# Recognition of a bacterial GTP-binding protein by an antibody Fv

An arginine stands among the glutamates of one helix in the target, a bacterial GTP-binding protein or possibly one domain of it. Histidines, a phenylalanine and charged loops fill out the site. All structures here are models, and every gain, loss or lack of change in binding is computed rather than measured.

Target: MTLEKHDLVHEFPEYRERIHTLKTQDAHFARLFAEYHELDHEIRRVEQELETPSDAVVEQLKQRRVRLKDELYRLLQAA

Starting Fv: VH: EVQLVESGGGLVQPGGSLRLSCAASGFISTLTIMHWVRQAPGKGLEWVAYISRLSGSTYYADSVKGRFTISADTSKNTAYLQMNSLRAEDTAVYYCAREELLLDDDDDWEDAMVYWGQGTLVTVSS VL: DIQMTQSPSSLSASVGDRVTITCRASQSIKNDLAWYQQKPGKAPKLLIYSYSTRHSGVPSRFSGSRSGTDFTLTISSLQPEDFATYYCQQQKVFRSTFGQGTKVEIK

Structure prediction before any mutation:
Amino acid sequence: MTLEKHDLVHEFPEYRERIHTLKTQDAHFARLFAEYHELDHEIRRVEQELETPSDAVVEQLKQRRVRLKDELYRLLQAA
Amino acid sequence: EVQLVESGGGLVQPGGSLRLSCAASGFISTLTIMHWVRQAPGKGLEWVAYISRLSGSTYYADSVKGRFTISADTSKNTAYLQMNSLRAEDTAVYYCAREELLLDDDDDWEDAMVYWGQGTLVTVSS
Amino acid sequence: DIQMTQSPSSLSASVGDRVTITCRASQSIKNDLAWYQQKPGKAPKLLIYSYSTRHSGVPSRFSGSRSGTDFTLTISSLQPEDFATYYCQQQKVFRSTFGQGTKVEIK
Repeated sequence: MTLEKHDLVHEFPEYRERIHTLKTQDAHFARLFAEYHELDHEIRRVEQELETPSDAVVEQLKQRRVRLKDELYRLLQAA
Repeated sequence: EVQLVESGGGLVQPGGSLRLSCAASGFISTLTIMHWVRQAPGKGLEWVAYISRLSGSTYYADSVKGRFTISADTSKNTAYLQMNSLRAEDTAVYYCAREELLLDDDDDWEDAMVYWGQGTLVTVSS
Repeated sequence: DIQMTQSPSSLSASVGDRVTITCRASQSIKNDLAWYQQKPGKAPKLLIYSYSTRHSGVPSRFSGSRSGTDFTLTISSLQPEDFATYYCQQQKVFRSTFGQGTKVEIK
């Protein structure tokens, strides 16, 4: 099992500067950014713990991470 | 300004119950990850509980598991710690703390307990 | 649980001294270690996260380092405002743990 980070900068390296700009200037982007990263950190911790939620719960967390990533991507493209 | 304010501490008898509140203000986003950390008089810091409002996940220290419940109310920007079956060893100052995402030296975004309240004293004594 | 063994429990030092505090994790926590400063009657204040990154506003005399599971907080030249208790903390897992603390006192 790979404990890989899905940090937004690693997912979209071409948008590194725009990510930093929007995080500081756009409250909507900043909120989604925080939610995405906190969810990503939680998923990584869950996968390292023996006391993990069911596979179905973990899959739902991962699906939510994908949806947040997609919305963040649309905001990055529009900027 | 960013603030966390605890309330609800006081004197309670062993076996009693108490509910602590942690009200947050001045944050750009809603509270997502909150902790309770306690400190017995003259002693060190002990992590107590964790909640993620994003996922609904909660975690507890073994010393309080089954007796304490952490919860949050998004509409009030407030986290709570319900403490039941209190014991003398639960006597402590209780802090709430909030994680914040910080950029580290490797350009990774990492969580850290940046924001802390002033603490509220809970005394469990007959 | 991951145990954090902090040493020394206390030390006495003079303004200008170099102070070293160590923290050992009972198992690998990689880089997931933080250092806090706490003064009497106050909440802890974050100094260092990711074992070596200083939080905003923390003076450069504070530094952190790692060798395996051994972590060190160094104050290169102690100032009057640095007399406090210092704690390490691991955040590798949800069930976080703190070291027992090191009280730095004026000599």

Numbering is sequential along each chain. Antibody residues are marked VH or VL, and unmarked residues belong to the target. Each variant is built on and compared with the template, the best design so far.

1. VH T32I replaces a threonine that grazes Glu38, and VH D108E lengthens an aspartate salt-bridged to Lys5. Predicted binding is essentially unchanged, and the template stays. The isoleucine packs against Glu38, while the glutamate keeps the bridge and adds a hydrogen bond to His10. Its charge remains near Asp7, so any repulsion there probably persists.

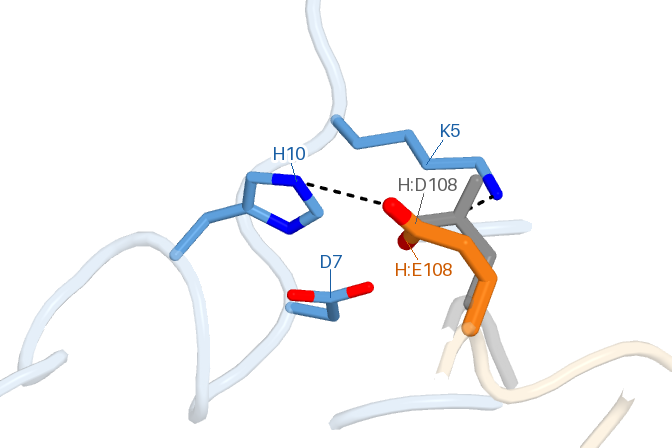
VH D108E beside Lys5, Asp7 and His10, with the old side chain gray, the new one orange and target residues blue. These views use one predicted model apiece and draw its polar contacts as dashes; the discussion ignores those that don't recur across predictions.

2. VH I33R changes a residue that only brushes Glu38, and VH L54Q a leucine lying against Glu35, Glu38, Leu39 and Arg64. The pair is predicted to be neutral and is dropped. The arginine hydrogen-bonds to the Glu38 backbone but brings positive charge near Arg45, and the glutamine packs only on Leu39. Gains and losses may cancel.

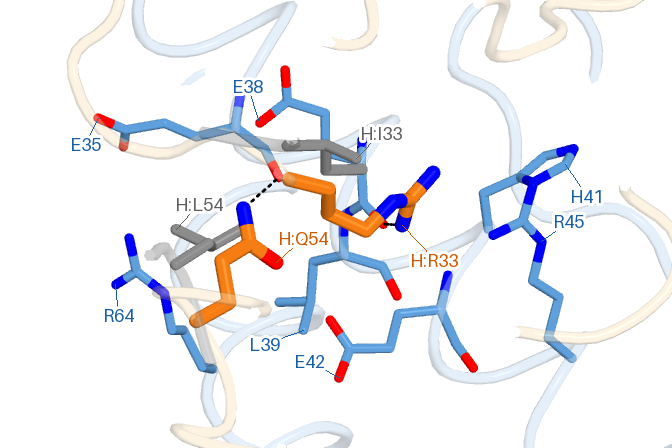
VH L54Q and I33R with Glu38, Leu39, Arg45 and their neighbors.

3. VH T32A shortens the threonine beside Glu38, while VL V93T replaces a valine packed against Glu49. No appreciable change in binding is predicted, and neither is kept. Both new residues meet the target only lightly, suggesting that the valine's packing contributes little.

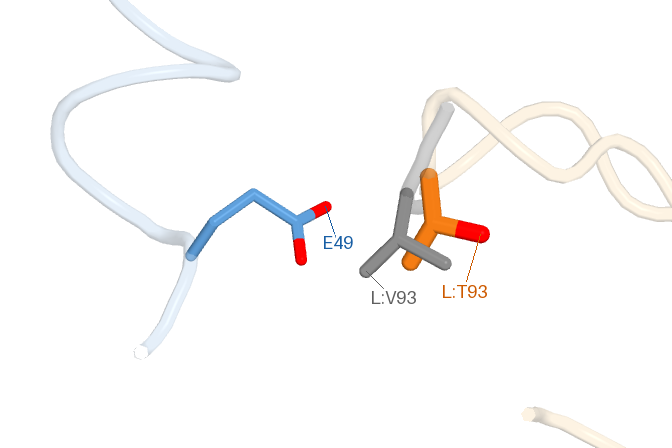
VL V93T beside Glu49.

4. VH S55K, VH E110W and VL K92Q replace, respectively, a hydrogen-bond partner of Glu42, a salt-bridge partner of Lys5 and a hydrogen-bond partner of Gln48. This variant is predicted to impair binding and is set aside. The model finds no reliable placement for it, so contacts cannot explain the loss.

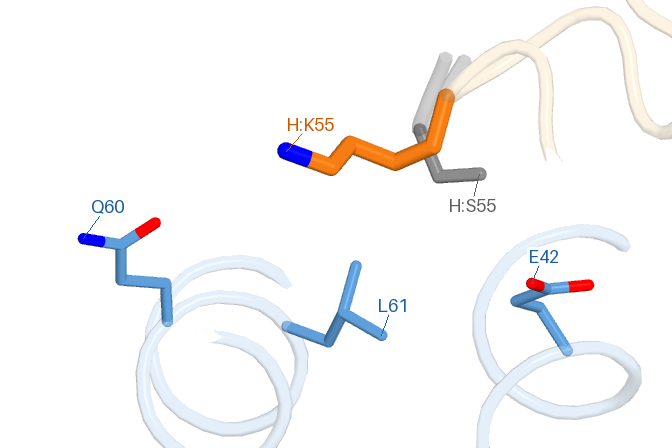
VH S55K with Glu42, Gln60 and Leu61.

5. VH W109Y replaces a tryptophan resting on Lys23, Phe33 and His37. VH D111F removes an aspartate that hydrogen-bonds to His41 but sits near Glu38. Together they are predicted to improve binding, and both enter the template. The tyrosine packs among Val9, His20, Lys23 and Phe33, hydrogen-bonding to His20, while the phenylalanine covers His37, Glu38 and His41. Trading a repulsive charge for a ring plausibly helps, though the two effects are not separated.

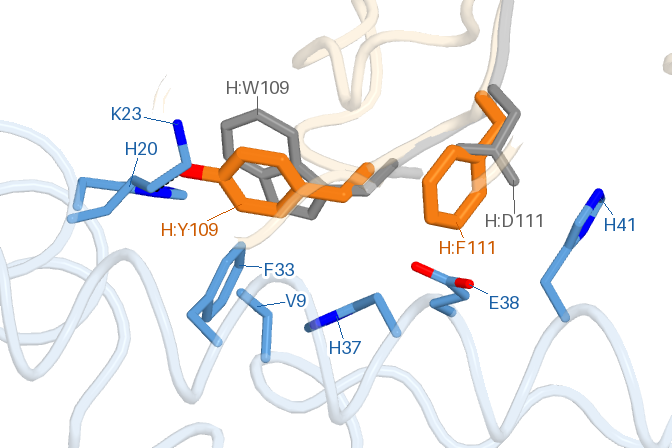
VH W109Y and D111F with His20, Phe33, His37, Glu38 and His41.

6. VH I33W enlarges an isoleucine now packed on Glu38, and VL V93D places an acid where valine meets Glu49. Binding is predicted to improve, so both are carried forward. The Fv shifts, and the tryptophan spans Glu38, His41 and Glu42, hydrogen-bonding to the last. VH Tyr50 gains a hydrogen bond to Arg45. As the aspartate hardly reaches Glu49, the indole, a flat surface with its own donor, seems the likelier contributor.

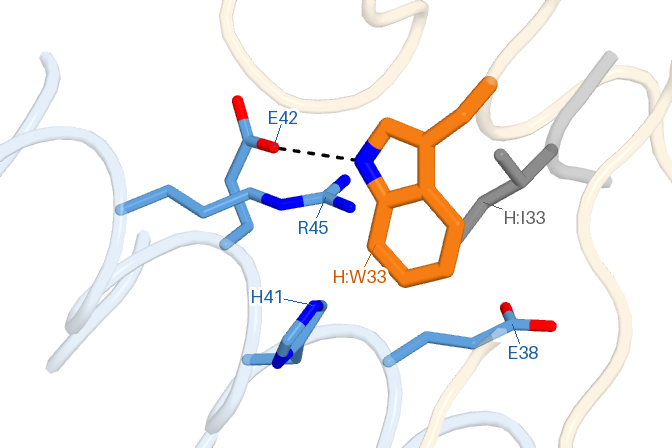
VH I33W with Glu38, His41, Glu42 and Arg45.

7. VH T32G, W33S and E99A trim a threonine now hydrogen-bonded to Glu38, the new tryptophan, and a glutamate paired with Arg45. The combination is predicted to impair binding, and the template stands. In a shifted pose, the glycine grazes Glu38, the serine reaches it through a backbone hydrogen bond, and the alanine makes no lasting contact. Lost ring packing and lost charge pairing probably both count.

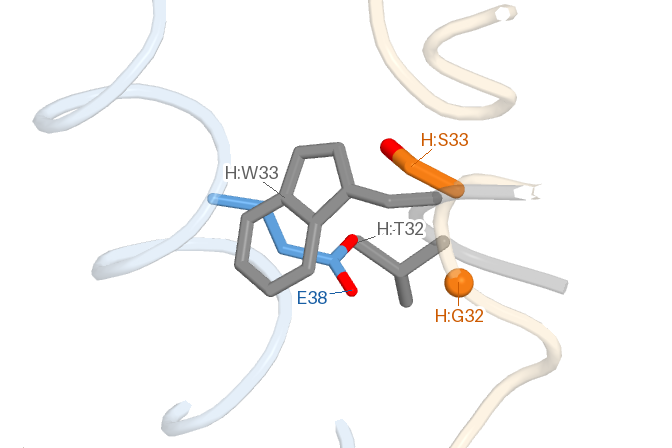
VH W33S and T32G near Glu38, with the old binder superposed on the new pose.

8. VH L103F replaces a leucine on Phe33, VH D108E an aspartate near Asp7 that hydrogen-bonds to His10, and VL Q91D a glutamine with no steady partner. The set is predicted to improve binding and becomes the template. The phenylalanine reaches both Phe33 and His37, the glutamate adds packing on Asp7 and His10, and VL Asp91 forms a salt bridge with Arg45. Elsewhere, VH Asp107 pairs with Lys23. Wider aromatic contact and better charge matching are likely reasons.

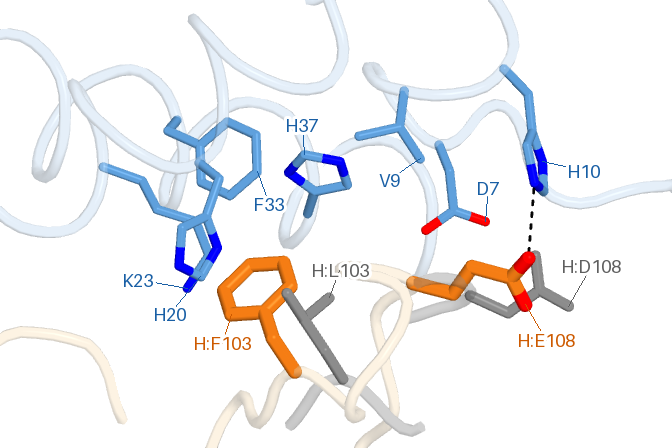
VH L103F and D108E with Asp7, His10, Phe33 and His37.

9. VH L54F, E99L and D106F replace a leucine on Glu42, the glutamate that binds His41 and Arg45, and an aspartate whose backbone binds Arg16. They are predicted to impair binding and are discarded. VH Phe54 spreads from Glu35 to Arg64, and the VH Phe106 backbone binds His10, but VH Leu99 only brushes His41. The added packing may not repay the lost salt bridge and the lost hydrogen bond from VH Trp33 to Glu42.

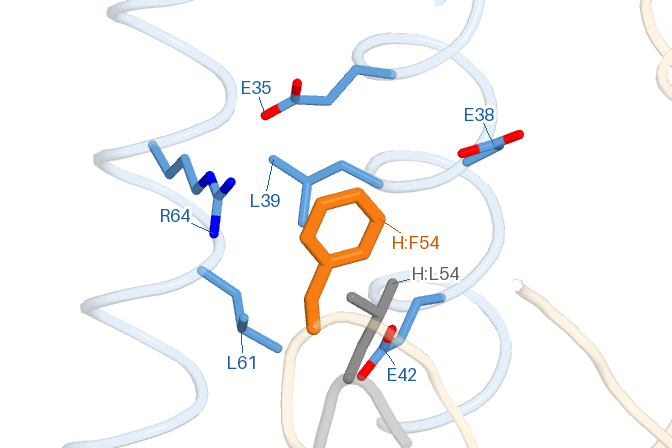
VH L54F with Glu35, Glu38, Leu39, Glu42 and Arg64.

10. VH L54F again replaces the leucine on Glu42, now alongside VH F111I, which removes the ring over Glu38 and His41. This variant is predicted to impair binding severely, leaving the template in place. VH Phe54 covers Glu38, Leu39 and Glu42, but the isoleucine retains only His41, and VL Asp91 loses Arg45. A branched side chain may fill the ring's place poorly and unsettle its neighbors.

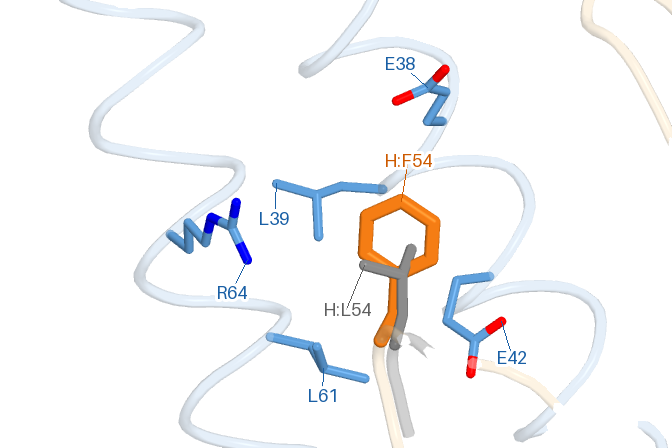
VH L54F with Glu38, Leu39, Glu42, Leu61 and Arg64.

11. VH Y50K replaces a tyrosine bound to Arg45, VH S55L a serine hydrogen-bonded to Glu42, and VH F103E the ring on Phe33 and His37. The model predicts that they greatly impair binding, and none is kept. The pose moves, with the lysine near Arg45 and the glutamate just reaching His20. The leucine packs on Leu39, Glu42 and Leu61, but its side chain cannot hydrogen-bond. Repulsion, lost donors and lost aromatic packing could all contribute.

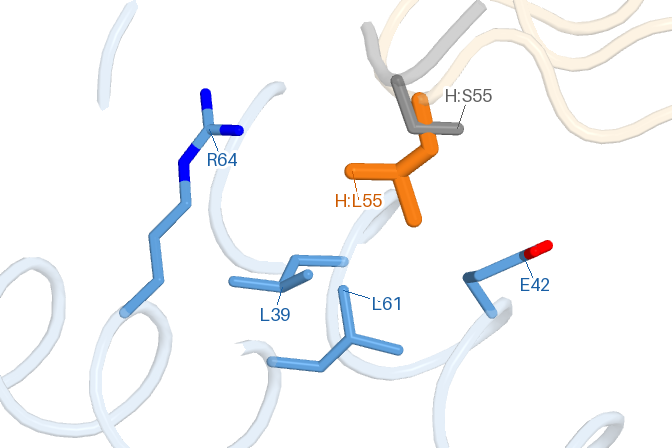
VH S55L with Leu39, Glu42, Leu61 and Arg64, the old binder overlaid on the new pose.

12. Three rings are exchanged: VH Y50H at Arg45, VH F111L at Glu38 and His41, and VL F94S at His41, Arg44, Arg45 and Gln48. Again the changes are predicted to impair binding greatly, and the template is retained. The histidine still hydrogen-bonds to Arg45, and the serine touches Arg45 and bonds to Glu49. Like the isoleucine before it, the leucine keeps only His41, which suggests that VH position 111 needs a ring.

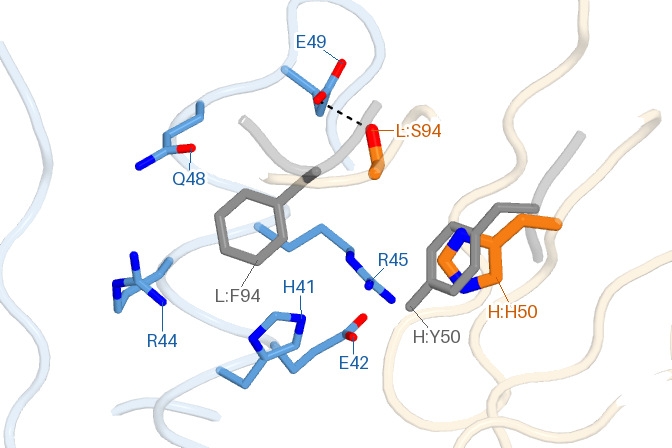
VL F94S and VH Y50H with His41, Arg44, Arg45, Gln48 and Glu49.

13. VH R53K changes an arginine with no regular target contact, and VL F94L replaces the ring against His41, Arg44, Arg45 and Gln48. The pair is predicted to improve binding and joins the template. The lysine also lacks a steady partner, the leucine packs only on Arg45, and VH Glu99 loses its hydrogen bond to His41. These contacts do not account for the gain.

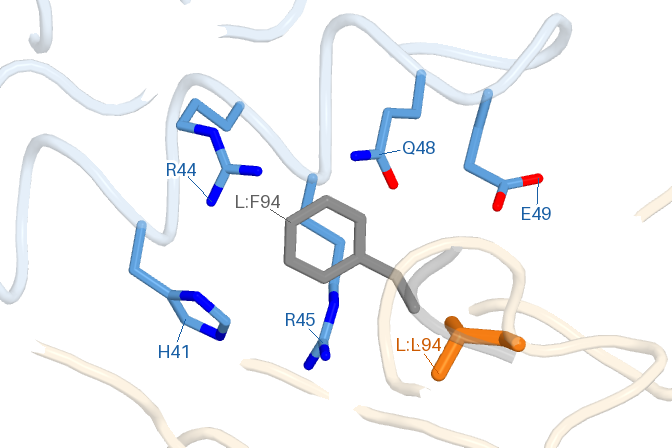
VL F94L with His41, Arg44, Arg45, Gln48 and Glu49.

14. VH W33Y and S55T alter hydrogen-bond partners of Glu42, while VH E99A removes an acid paired with Arg45. The variant is predicted to impair binding and goes no further. The tyrosine packs on His41 and bonds to the Glu38 backbone instead of Glu42. The threonine reaches Leu61 and keeps its side-chain bond to Glu42, but loses the backbone one. With the alanine out of contact, weaker pairing at Glu42 and Arg45 is a plausible cause.

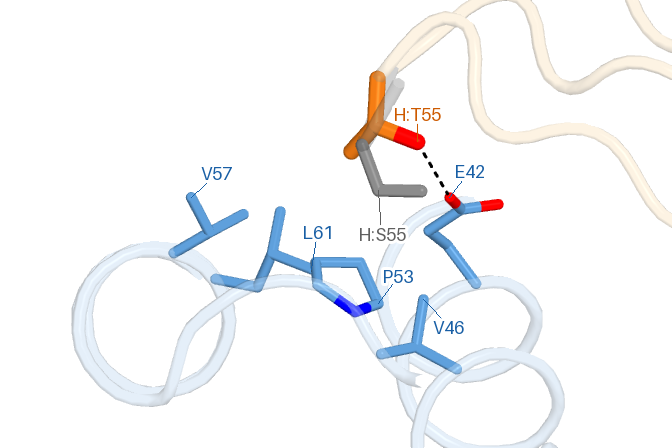
VH S55T with Glu42, Val46, Pro53, Val57 and Leu61.

15. VH S29D changes a serine with no lasting contact, and VH D106S the aspartate whose backbone binds Arg16. Predicted binding stays about level, and the template is unchanged. The new aspartate finds no partner, and the serine preserves the Arg16 bond, as might be expected for a main-chain interaction.

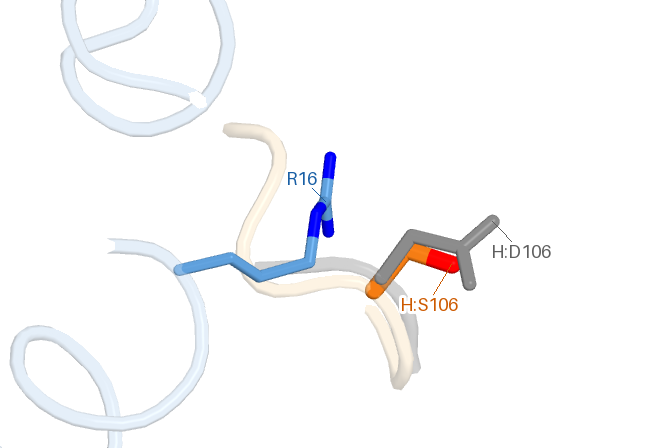
VH D106S beside Arg16.

16. VH S55Y enlarges the serine at Glu42, and VH D107Q neutralizes an aspartate that binds His20 and forms a salt bridge with Lys23. These replacements are predicted to impair binding and are not adopted. The tyrosine packs on Leu39 and Glu42 without hydrogen-bonding, and VH Trp33 also loses its bond to Glu42. The glutamine binds Lys23 and the Arg16 backbone, but neutral contacts may be a poor substitute for the ion pair.

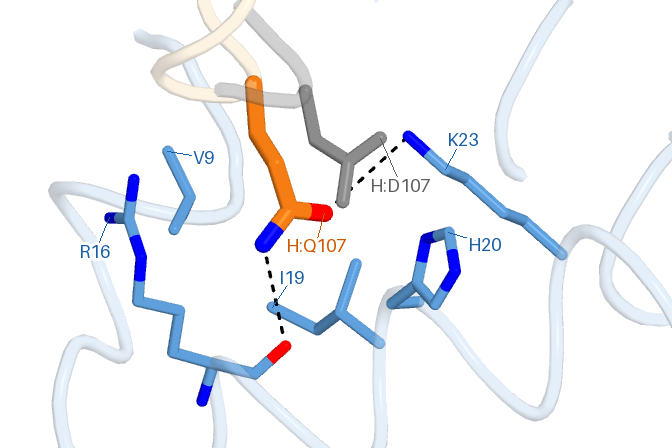
VH D107Q with Val9, Arg16, His20 and Lys23.

17. VH S55T adds a methyl group to the serine at Glu42, while VH D107G removes the side chain holding His20 and Lys23. Together they are predicted to impair binding sharply, and the template stays. The threonine behaves as in variant 14, and the glycine merely grazes Asp7. Nearby, VH Asp106 and Glu108 lose their bonds to Arg16 and His10, so the loop may have lost an anchor.

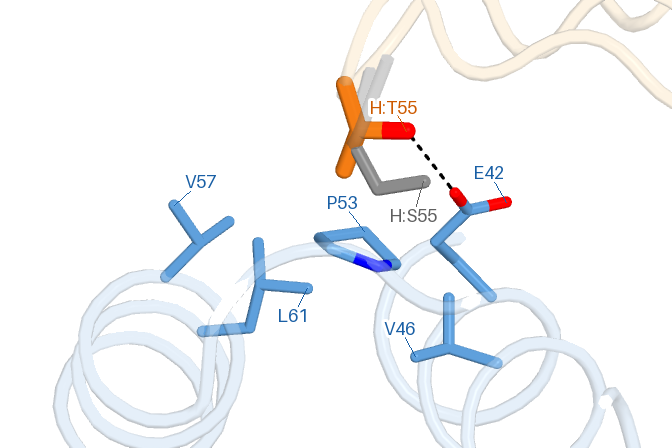
VH S55T near Glu42, Val46, Pro53, Val57 and Leu61.

The best design overall is variant 13, predicted to bind far better than the starting Fv through a confidently modelled interface. It carries VH I33W, R53K, L103F, D108E, W109Y and D111F, with VL Q91D, V93D and F94L.

Final Fv: VH: EVQLVESGGGLVQPGGSLRLSCAASGFISTLTWMHWVRQAPGKGLEWVAYISKLSGSTYYADSVKGRFTISADTSKNTAYLQMNSLRAEDTAVYYCAREELLFDDDDEYEFAMVYWGQGTLVTVSS VL: DIQMTQSPSSLSASVGDRVTITCRASQSIKNDLAWYQQKPGKAPKLLIYSYSTRHSGVPSRFSGSRSGTDFTLTISSLQPEDFATYYCQQDKDLRSTFGQGTKVEIK

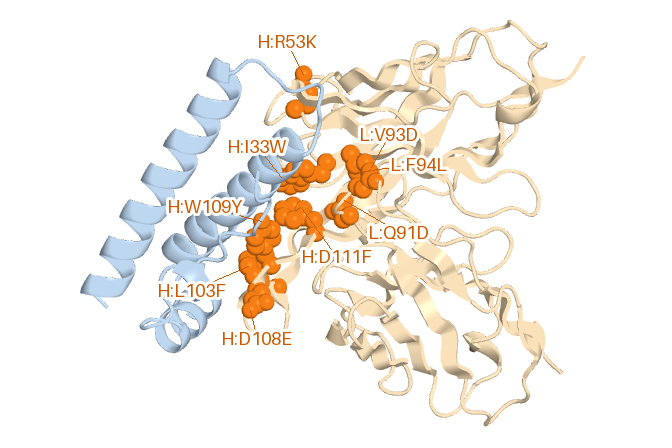
The whole final complex, with the target pale blue, the binder pale orange and side chains that differ from the start as orange spheres.

Because replacements come in groups, the preferences of single positions remain inferences. The predictions favor aromatic cover along the helix from Phe33 to Glu42: VH Phe103 on Phe33 and His37, and VH Trp33 and Phe111 on Glu38 and His41. VH Tyr109 finally lies against His37, Asp40 and His41, with its backbone bound to Lys5 and Asp7.

Around these rings, the predictions favor matched polar partners. Glu42 takes hydrogen bonds from VH Trp33 and the small hydroxyls of VH Ser52 and Ser55. Arg45 takes the acids VH Glu99 and VL Asp91, with packing from VH Tyr50 and VL Leu94. His20 and Lys23 take VH Asp107.

The changes to avoid, on these predictions, are removing the acid at VH 99 or 107, enlarging VH Ser55, shrinking VH Trp33, and putting an aliphatic residue at VH 111. Extra hydrophobic contact toward Leu39 and Leu61 does not appear to make up for such losses.